Nanobody mutants against an ArnR1-like winged helix-turn-helix protein

The target is the ArnR1-like winged helix-turn-helix domain-containing protein from Candidatus Methanomassiliicoccus intestinalis.

Target sequence: MELDKHQQAMIKHLFKNGRMKKSEVYTVVPTGGNRARKLDEMKSWGFVTYDLRKYENNTTFVELTEKGKMIAQRLIEIDQISEGKVPENQVL

Starting nanobody, numbered sequentially along the chain: QVQLVESGGGLVQTGGSLRLSCAASGRTSKIVQTGWFRQAPGKEREFVSSIYTDAPITFYANSVKGRFTISRDNAKNTVYLQMNSLKAEDTAVYYCAAKVFLDDDDGSLYFEIYWGQGTQVTVSS

This is the structural model for those sequences.
């Protein structure tokens, strides 16, 4: 399993904003960036779940799993370290 | 802003028990993880235990496994540390710490750590 930059962006987007429509998850990835395949891969890895609302125009909602939230936190920490924004006594 | 207040410290004999509480107030919906640290005189602050807010995932330092249990009550915004079979080496000031999810005005995402003032635990023979 290997997360690319687009998959990382989708995970962080879900972490910040919570459960959302699949189309809203796609907004952080360029058209033609294999958005559907990349999100489906993350579902297969257990990072996200889908909730299909058949009576809402077959709208699919996406939410991070517990594992997905843990991955998101690590990605944000990596960004924070690379930007020099790590507070002293970071031990959690 | 998040404020943390520890309570439940005190004097106890070897083999005894204490329960520490960490009550959080303020922007508590942004807390992703809460933990306990301790510092004995002349020593560095060390990790004791932590728990995730949204998952039943806990961590323990090897020195406390089997004796200490961390738990949470999200309705009360409170995390507990049940300390059993206390030993002299458990004597320390115990600090509650919370990892808080934040974003900057520029949209950058990050975590900050907020600390309580500490509560003294003294284990005597």
């Amino acid at each position: 399993m290997e997360l690319d930059k687009h998959q990382q962006a989708m995970i962080k987007h879900l972490f910040k904003n919570g459960r959302m429509k699949k189309s809203e998850v796609y907004t952080v990835v360029p058209t033609g960036g294999n958005r559907a395949r990349k999100l489906d891969e993350m579902k297969s890895w257990g990072f996200v779940t889908y909730d299909l609302r058949k009576y809402e125009n077959n709208t699919t909602f996406v939410e991070l799993t517990e594992k997905g939230k843990m991955i998101a936190q690590r990605l944000i920490e990596i960004d924070q370290i690379s930007e020099g924004k790590v507070p002293e006594n970071q031990v959690l | 802003q998040v404020q943390l207040v520890e309570s439940g410290g005190g004097l106890v004999q070897t083999g005894g028990s204490l329960r520490l509480s960490c009550a959080a107030s303020g922007r508590t919906s942004k807390i992703v993880q809460t933990g306990w640290f301790r510092q004995a005189p002349g020593k560095e602050r060390e990790f004791v235990s932590s728990i995730y807010t949204d998952a039943p995932i806990t961590f323990y330092a090897n020195s406390v496994k089997g004796r200490f249990t961390i738990s949470r009550d999200n309705a009360k915004n409170t995390v507990y540390l049940q300390m059993n079979s206390l030993k002299a080496e458990d004597t320390a000031v115990y600090y509650c710490a919370a990892k808080v999810f934040l974003d900057d005005d520029d949209g950058s995402l990050y975590f900050e750590i907020y600390w309580g003032q500490g509560t003294q635990v003294t284990v005597s023979s």

Every structure and binding outcome here is a prediction from a modeled interface, not a measurement.

Once Phe111Leu and Ile113Gly are introduced, the predicted interaction between this binder and the target weakens sharply. In the starting design, Phe111 of CDR3 lies against the target's helical residues Phe15, Gln73, Ile76 and Glu77, and its backbone hydrogen-bonds to the target's Gln80. Nearby Ile113 rests on the target's Leu92. The mutant cannot be placed reliably, plausibly because both mutations remove nonpolar surface. The starting design remains the running best.

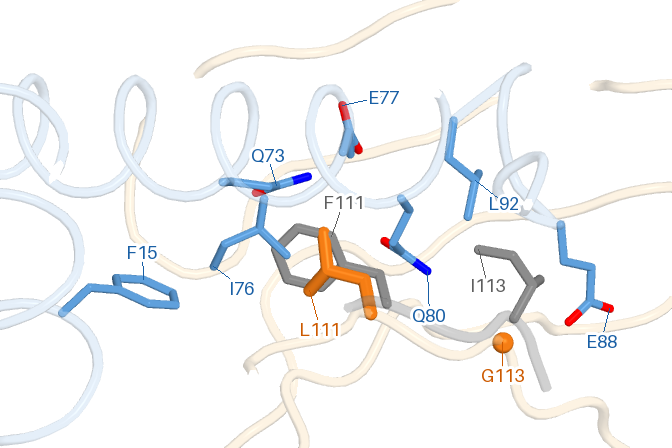
Phe111Leu and Ile113Gly near target Phe15, Ile76 and Leu92, with old side chains gray, new ones orange and target residues blue. Only one of the repeated predictions is pictured each time, with dashes for its possible hydrogen bonds; the discussion ignores those that don't recur across predictions.

What happens to predicted binding with Ala55Gly and Asp103Tyr is that it goes down. Ala55 in CDR2 touches the target's Glu66, while Asp103 in CDR3 forms a salt bridge with the target's Lys16. The mutant's position is uncertain, but glycine gives up the methyl group and tyrosine gives up the charge, so either could be responsible. Neither is kept.

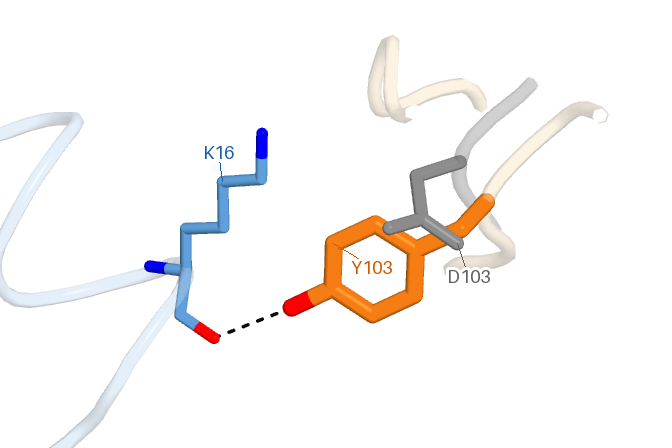
Asp103Tyr beside target Lys16.

The Gly35Ile and Ser108Asp form of the binder is predicted to grip the target far less tightly. Gly35 in CDR1 only grazes the target's Leu92, and Ser108 in CDR3 sits at the fringe of the target's Glu83 and Lys85. No dependable complex emerges, and such faint contacts do not explain the loss. Isoleucine may crowd a tight space, or aspartate may be repelled by Glu83. The pair is dropped.

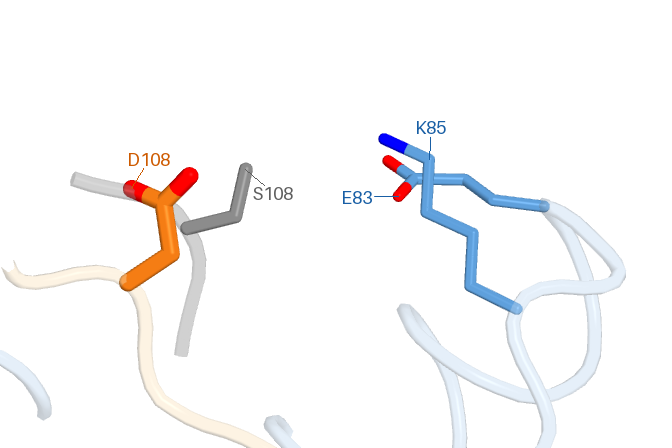
Ser108Asp with target Glu83 and Lys85.

Relative to the running best, Phe101Gly with Phe111Asp seems to strongly disfavor formation of the modeled complex. The two CDR3 rings share the target's Phe15 and Ile76, and Phe101 also leans on the target's Lys16. Removing both presumably uncovers this hydrophobic patch, while aspartate would bring a negative charge toward the target's Glu77. The mutant has no trustworthy placement, and the starting design stands.

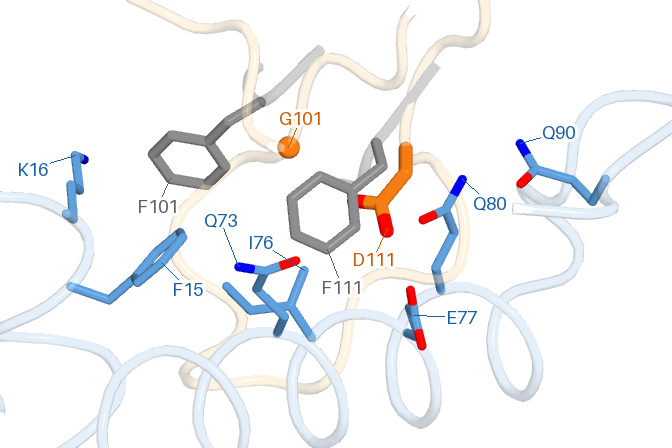
Phe101Gly and Phe111Asp overlaid on the earlier design's pose, near target Phe15, Lys16, Ile76 and Glu77.

Two changes are made to the binder: Phe101Tyr and Asp103Thr. The predicted outcome for binding is a decline. Tyrosine keeps the ring but adds a hydroxyl near the target's nonpolar Phe15 and Ile76, and threonine cannot replace the salt bridge to the target's Lys16. With the new arrangement unresolved, the lost charge is one suspect, since it is shared with the Asp103Tyr mutant. Both mutations are set aside.

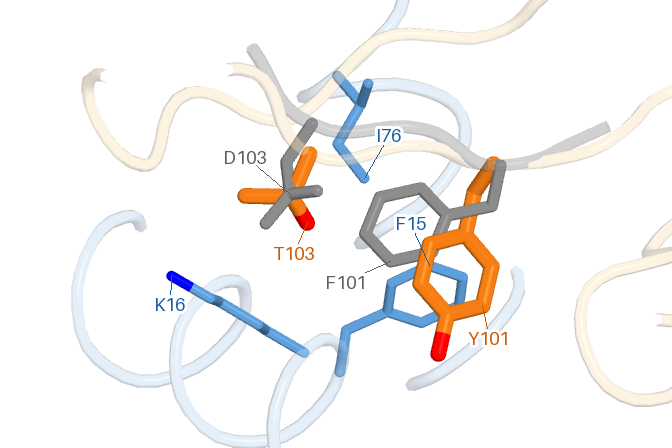
Phe101Tyr and Asp103Thr with target Phe15, Lys16 and Ile76.

If you make Asp54Gly and Leu109His in this binder, predicted binding to the target goes down steeply. Asp54 in CDR2 pairs with the charge of the target's Lys69, and Leu109 in CDR3 covers the target's Lys16 and Ile76. The mutant finds no convincing fit. Glycine leaves no side chain to meet Lys69, and polar histidine is probably a poorer neighbor for Ile76 than leucine. Neither goes forward.

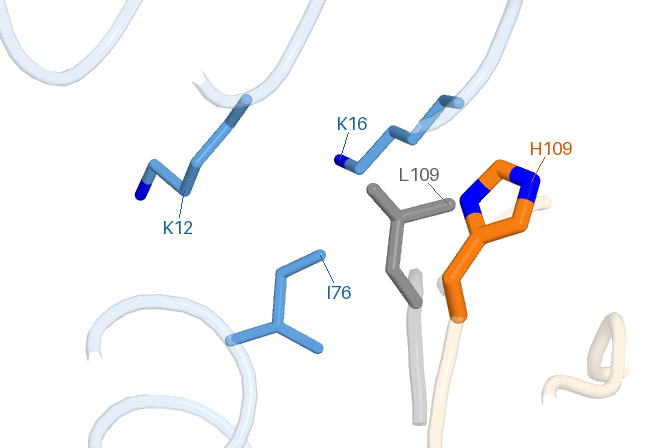
Leu109His among target Lys12, Lys16 and Ile76.

Once Tyr110Val and Glu112His are introduced, the modeled interaction weakens. These CDR3 positions flank Phe111, with Tyr110 lying on the target's Gln80 and Glu112 just brushing the target's Pro87. Valine offers much less surface than a flat ring, and both mutations could disturb the backbone that presents Phe111. The mutant's placement is too uncertain to tell, and the running best is unchanged.

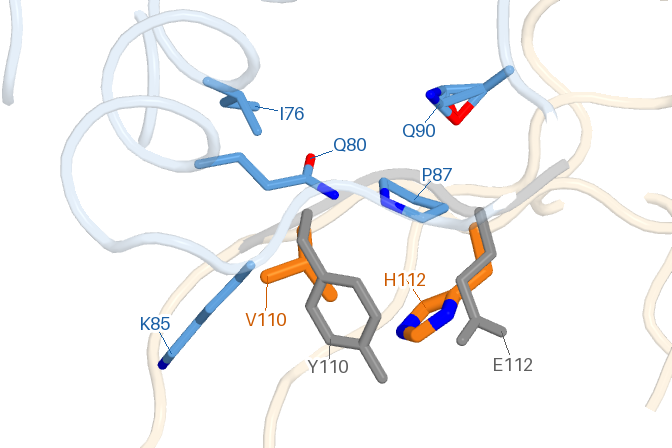
Tyr110Val and Glu112His near target Gln80, Lys85 and Pro87.

What happens to predicted binding with Gln33Thr and Asp103Glu is that it goes up. In CDR1, Gln33 hardly reaches the target's Leu92, whereas threonine settles against it, as suits a compact side chain with a methyl group. Glu103 preserves the salt bridge to the target's Lys16 with one more carbon of reach. Binder residues Val32, Phe47 and Tyr52 gain contacts with the target's Phe15, Val91 and Gln73, respectively. Meanwhile binder residues Phe37, Ala55 and Leu109 ease off the target's Val91, Glu66 and Lys16. The gain cannot be divided between the two mutations, and both enter the running best.

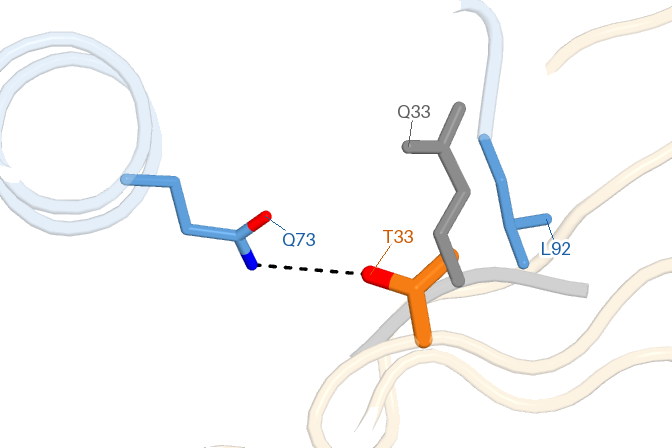
Gln33Thr with target Gln73 and Leu92.

The Ala55Ile and Ile57Arg form of the binder is expected to grip the target more tightly. In CDR2, Ala55 is by now only marginally in contact, and isoleucine extends onto the target's Glu66 and Lys69, whose carbon stems can accommodate a nonpolar neighbor. Ile57 lies on the target's Glu66 and Met70, but arginine only skims Met70. The binder's Tyr52 also loses its packing against the target's Met70 and Gln73, and its Lys99 loses a hydrogen bond to Gln73. The new packing at position 55 may outweigh these losses, though it is not tested alone. This mutant becomes the running best.

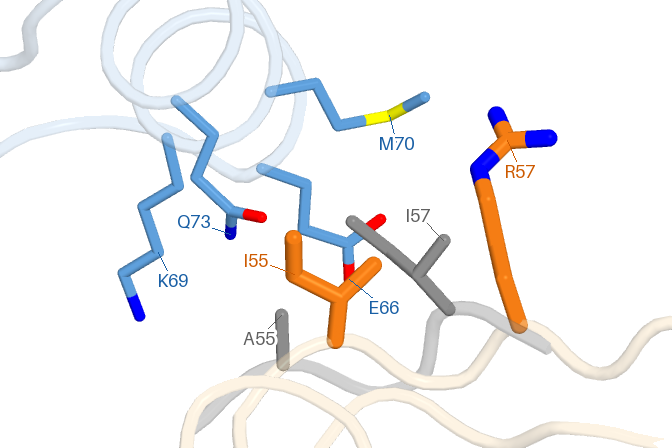
Ala55Ile and Ile57Arg with target Glu66, Lys69 and Met70.

Relative to the running best, Arg57Phe with Phe111Tyr seems to strongly disfavor complex formation in the prediction. Arg57 has little direct contact to lose, while Phe111 is still surrounded by the target's Phe15, Gln73, Ile76 and Glu77. A hydroxyl may be hard to accommodate there, although exchanging charge for a ring at position 57 could matter too. The mutant cannot be positioned with confidence and is discarded.

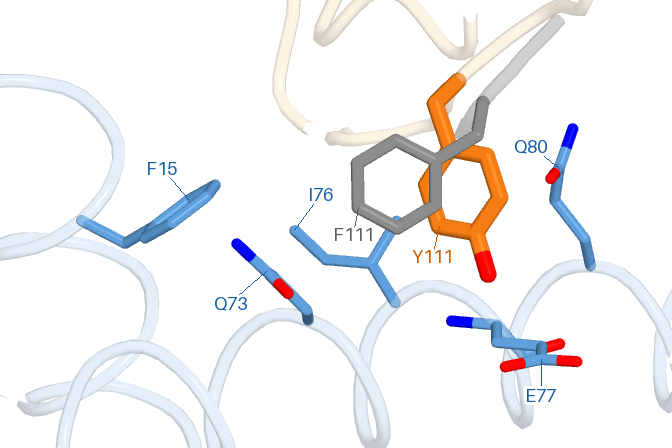
Phe111Tyr among target Phe15, Gln73, Ile76 and Glu77.

The binder receives two changes: Asp54Ile and Ser108Glu. The computed outcome for binding is a large decline. In the running best, Asp54 is now only loosely near the target's Lys69, and Ser108 near the target's Glu83. These light contacts explain little, and no reliable complex forms in the model. Isoleucine removes a polar group beside a lysine, and glutamate repeats the acid tried at position 108, again suggesting repulsion from Glu83. Neither is retained.

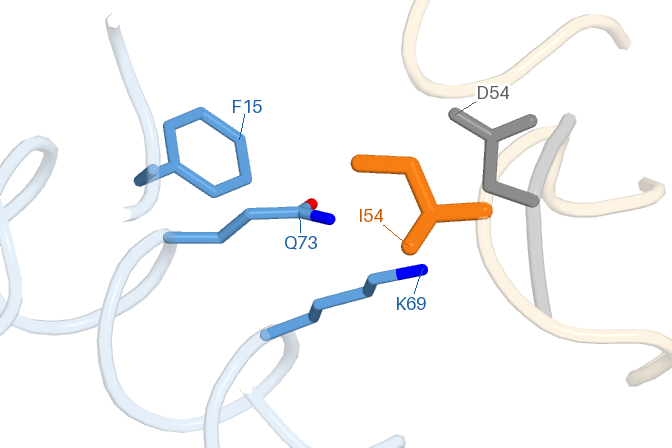
Asp54Ile overlaid on the earlier design's pose, with target Phe15, Lys69 and Gln73.

If you make Asp54Ser and Phe111Ile in this binder, expected binding to the target falls a long way. Serine shortens the already tenuous reach toward the target's Lys69. Isoleucine stays hydrophobic but probably cannot fill the flat space between the target's Phe15 and Glu77 as the ring does. The mutant's placement is unreliable. Leucine, aspartate, tyrosine and isoleucine at position 111 have each accompanied a large loss, always with a second mutation, and the running best stays as it is.

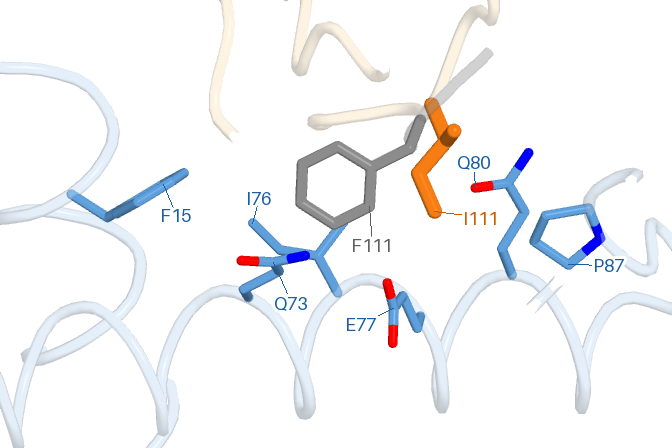
Phe111Ile with target Phe15, Ile76, Glu77 and Gln80.

Once Lys99Arg and Glu103Ser are introduced, the predicted interaction weakens greatly. Lys99 in CDR3 forms a salt bridge with the target's Glu77, rests on the target's Leu92 and hydrogen-bonds to its backbone, despite the nearby positive charge of the target's Arg74. Arginine keeps all of this and adds packing on Glu77. Serine, however, gives up Glu103's salt bridge and packing with the target's Lys16, although the binder's Leu109 regains contact there. The lost charge pair is the more visible explanation, but bulkier arginine beside Arg74 may also cost something. The mutant is not adopted.

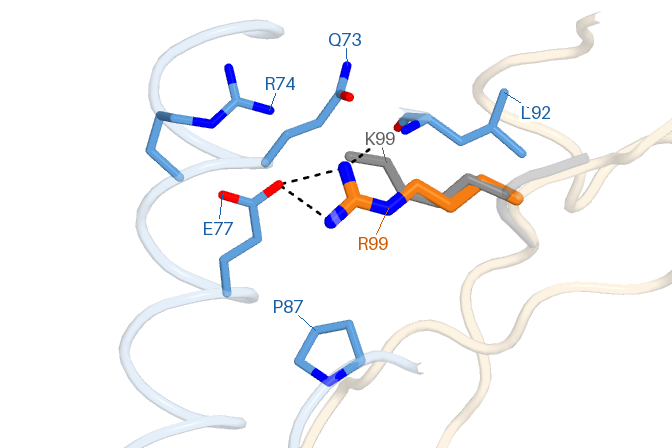
Lys99Arg with target Arg74, Glu77 and Leu92.

What happens to modeled binding with Lys99Ala and Glu103Asp is that it drops substantially. Alanine can neither pair with the target's Glu77 nor reach the backbone of the target's Leu92. Aspartate restores the starting residue and keeps the charge facing the target's Lys16, so the loss of lysine looks the more disruptive change. With no credible structure to confirm this, it remains an inference. Lys99 and Glu103 stay.

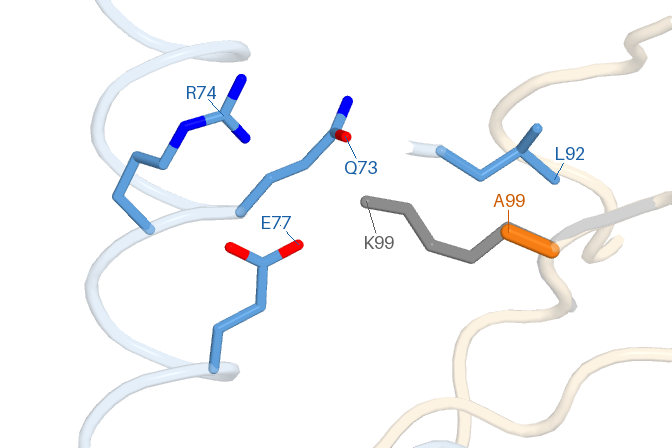
Lys99Ala overlaid on the earlier design's pose, with target Arg74, Glu77 and Leu92.

The Ile55Tyr and Arg57Asn form of the binder is computed to grip the target much less tightly. Tyrosine keeps isoleucine's contact with the target's Glu66 but trades the target's Lys69 for Met70. Asparagine makes no lasting contact, where arginine at least skims Met70. These shifts seem small for such a loss, though leaving Lys69 and removing a positive charge near Glu66 could contribute. Ile55 and Arg57 are retained.

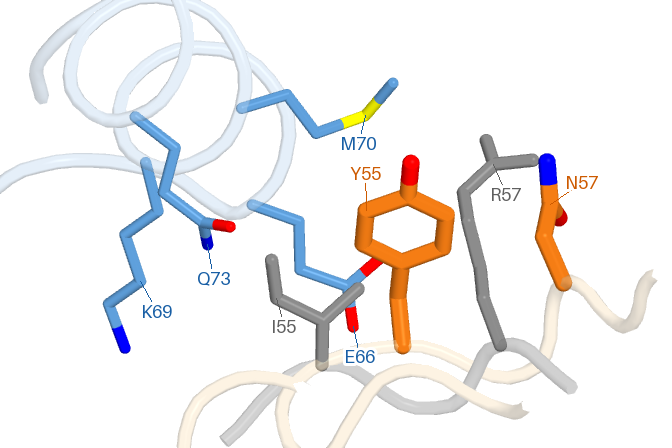
Ile55Tyr and Arg57Asn with target Glu66, Lys69 and Met70.

Relative to the running best, Lys99Phe with Leu109Tyr seems to heavily disfavor the predicted complex. Phenylalanine cannot supply lysine's salt bridge to the target's Glu77 or its hydrogen bond to the target's Leu92. Tyrosine puts a larger, partly polar ring where leucine meets the target's Ile76. The model settles on no clear arrangement, suggesting that extra bulk does not replace these specific contacts. The pair is left behind.

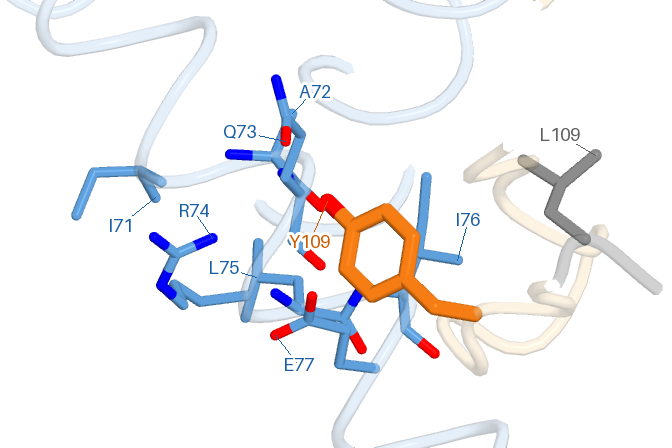
Leu109Tyr overlaid on the earlier design's pose, with target Gln73, Ile76 and Glu77.

Two substitutions are made in the binder: Asp54Gln and Phe101Leu. The expected outcome for binding is an improvement. Where aspartate scarcely meets the target's Lys69, Gln54 lies along it and makes a hydrogen bond involving the backbone. A longer polar side chain may suit this spot in a way that glycine, serine and isoleucine do not. Leu101 keeps the ring's contacts with the target's Phe15 and Lys16 but lets go of Ile76, so a purely nonpolar side chain appears sufficient. The binder's Tyr52 returns to the target's Gln73, and its Leu109 to Lys16. The two mutations join the running best and share the credit.

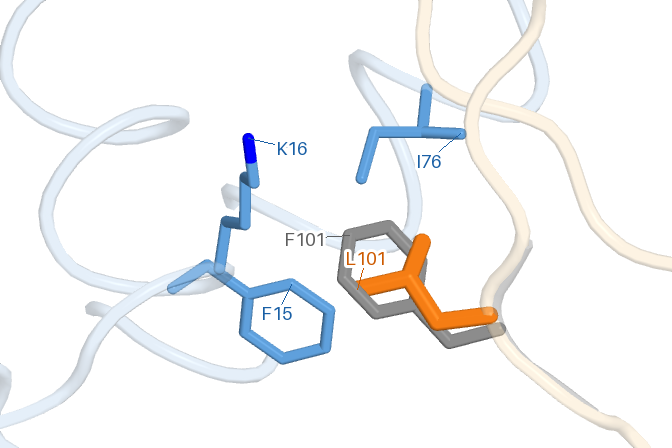
Phe101Leu with target Phe15, Lys16 and Ile76.

If you make Glu103Asp and Tyr110Gln in this binder, predicted binding to the target goes down markedly. Aspartate shortens the side chain that both lies on and pairs with the target's Lys16, and glutamine removes the ring resting on the target's Gln80. The mutant has no secure placement. Together with the Tyr110Val mutant, this hints that the ring matters, although the shorter acid may contribute. Neither mutation is kept.

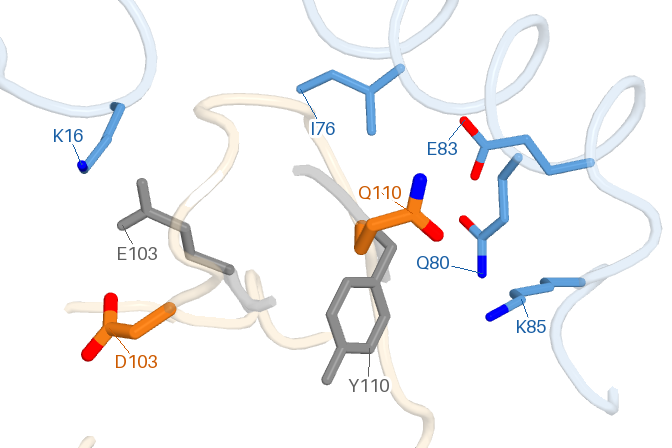
Glu103Asp and Tyr110Gln overlaid on the earlier design's pose, with target Lys16 and Gln80.

The best design overall carries Gln33Thr, Asp54Gln, Ala55Ile, Ile57Arg, Phe101Leu and Asp103Glu. It is predicted to bind far better than the starting nanobody, and its interface is modeled with confidence.

Final sequence: QVQLVESGGGLVQTGGSLRLSCAASGRTSKIVTTGWFRQAPGKEREFVSSIYTQIPRTFYANSVKGRFTISRDNAKNTVYLQMNSLKAEDTAVYYCAAKVLLEDDDGSLYFEIYWGQGTQVTVSS

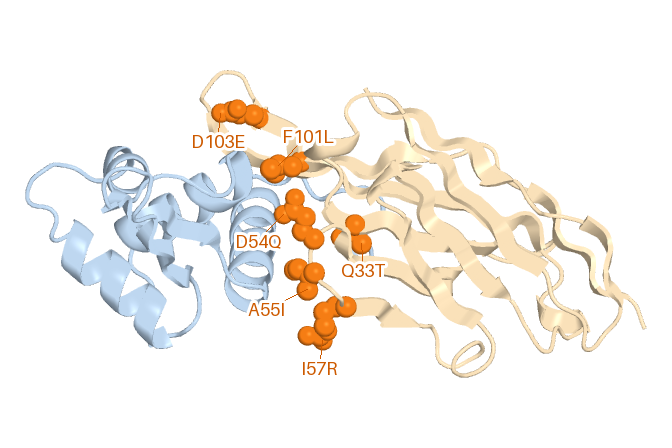
The whole final complex, with the target pale blue, the binder pale orange and side chains that differ from the start as orange spheres.

The predictions favor a binder that covers the target's Phe15 and Ile76 with nonpolar CDR3 side chains: phenylalanine at 111 and leucines at 101 and 109, with Tyr110 alongside on the target's Gln80. Around that patch they favor an acid at 103, preferably glutamate, for the target's Lys16, and lysine at 99 to link the target's Glu77 and Leu92. The binder's Thr33, Phe37 and Ile113 also enclose Leu92. In CDR2, they favor Gln54 and Ile55 along the target's Lys69, with Tyr52 and Arg57 on the target's Met70 and Tyr52 hydrogen-bonded to its Arg74.

The predictions argue against replacing Phe111, Lys99 or Tyr110, neutralizing position 103, and placing an acid at 108, a polar ring at 101 or 109, or a bulky residue at 35. Because every mutant changes two positions, these preferences are inferences, best supported where several different substitutions point the same way.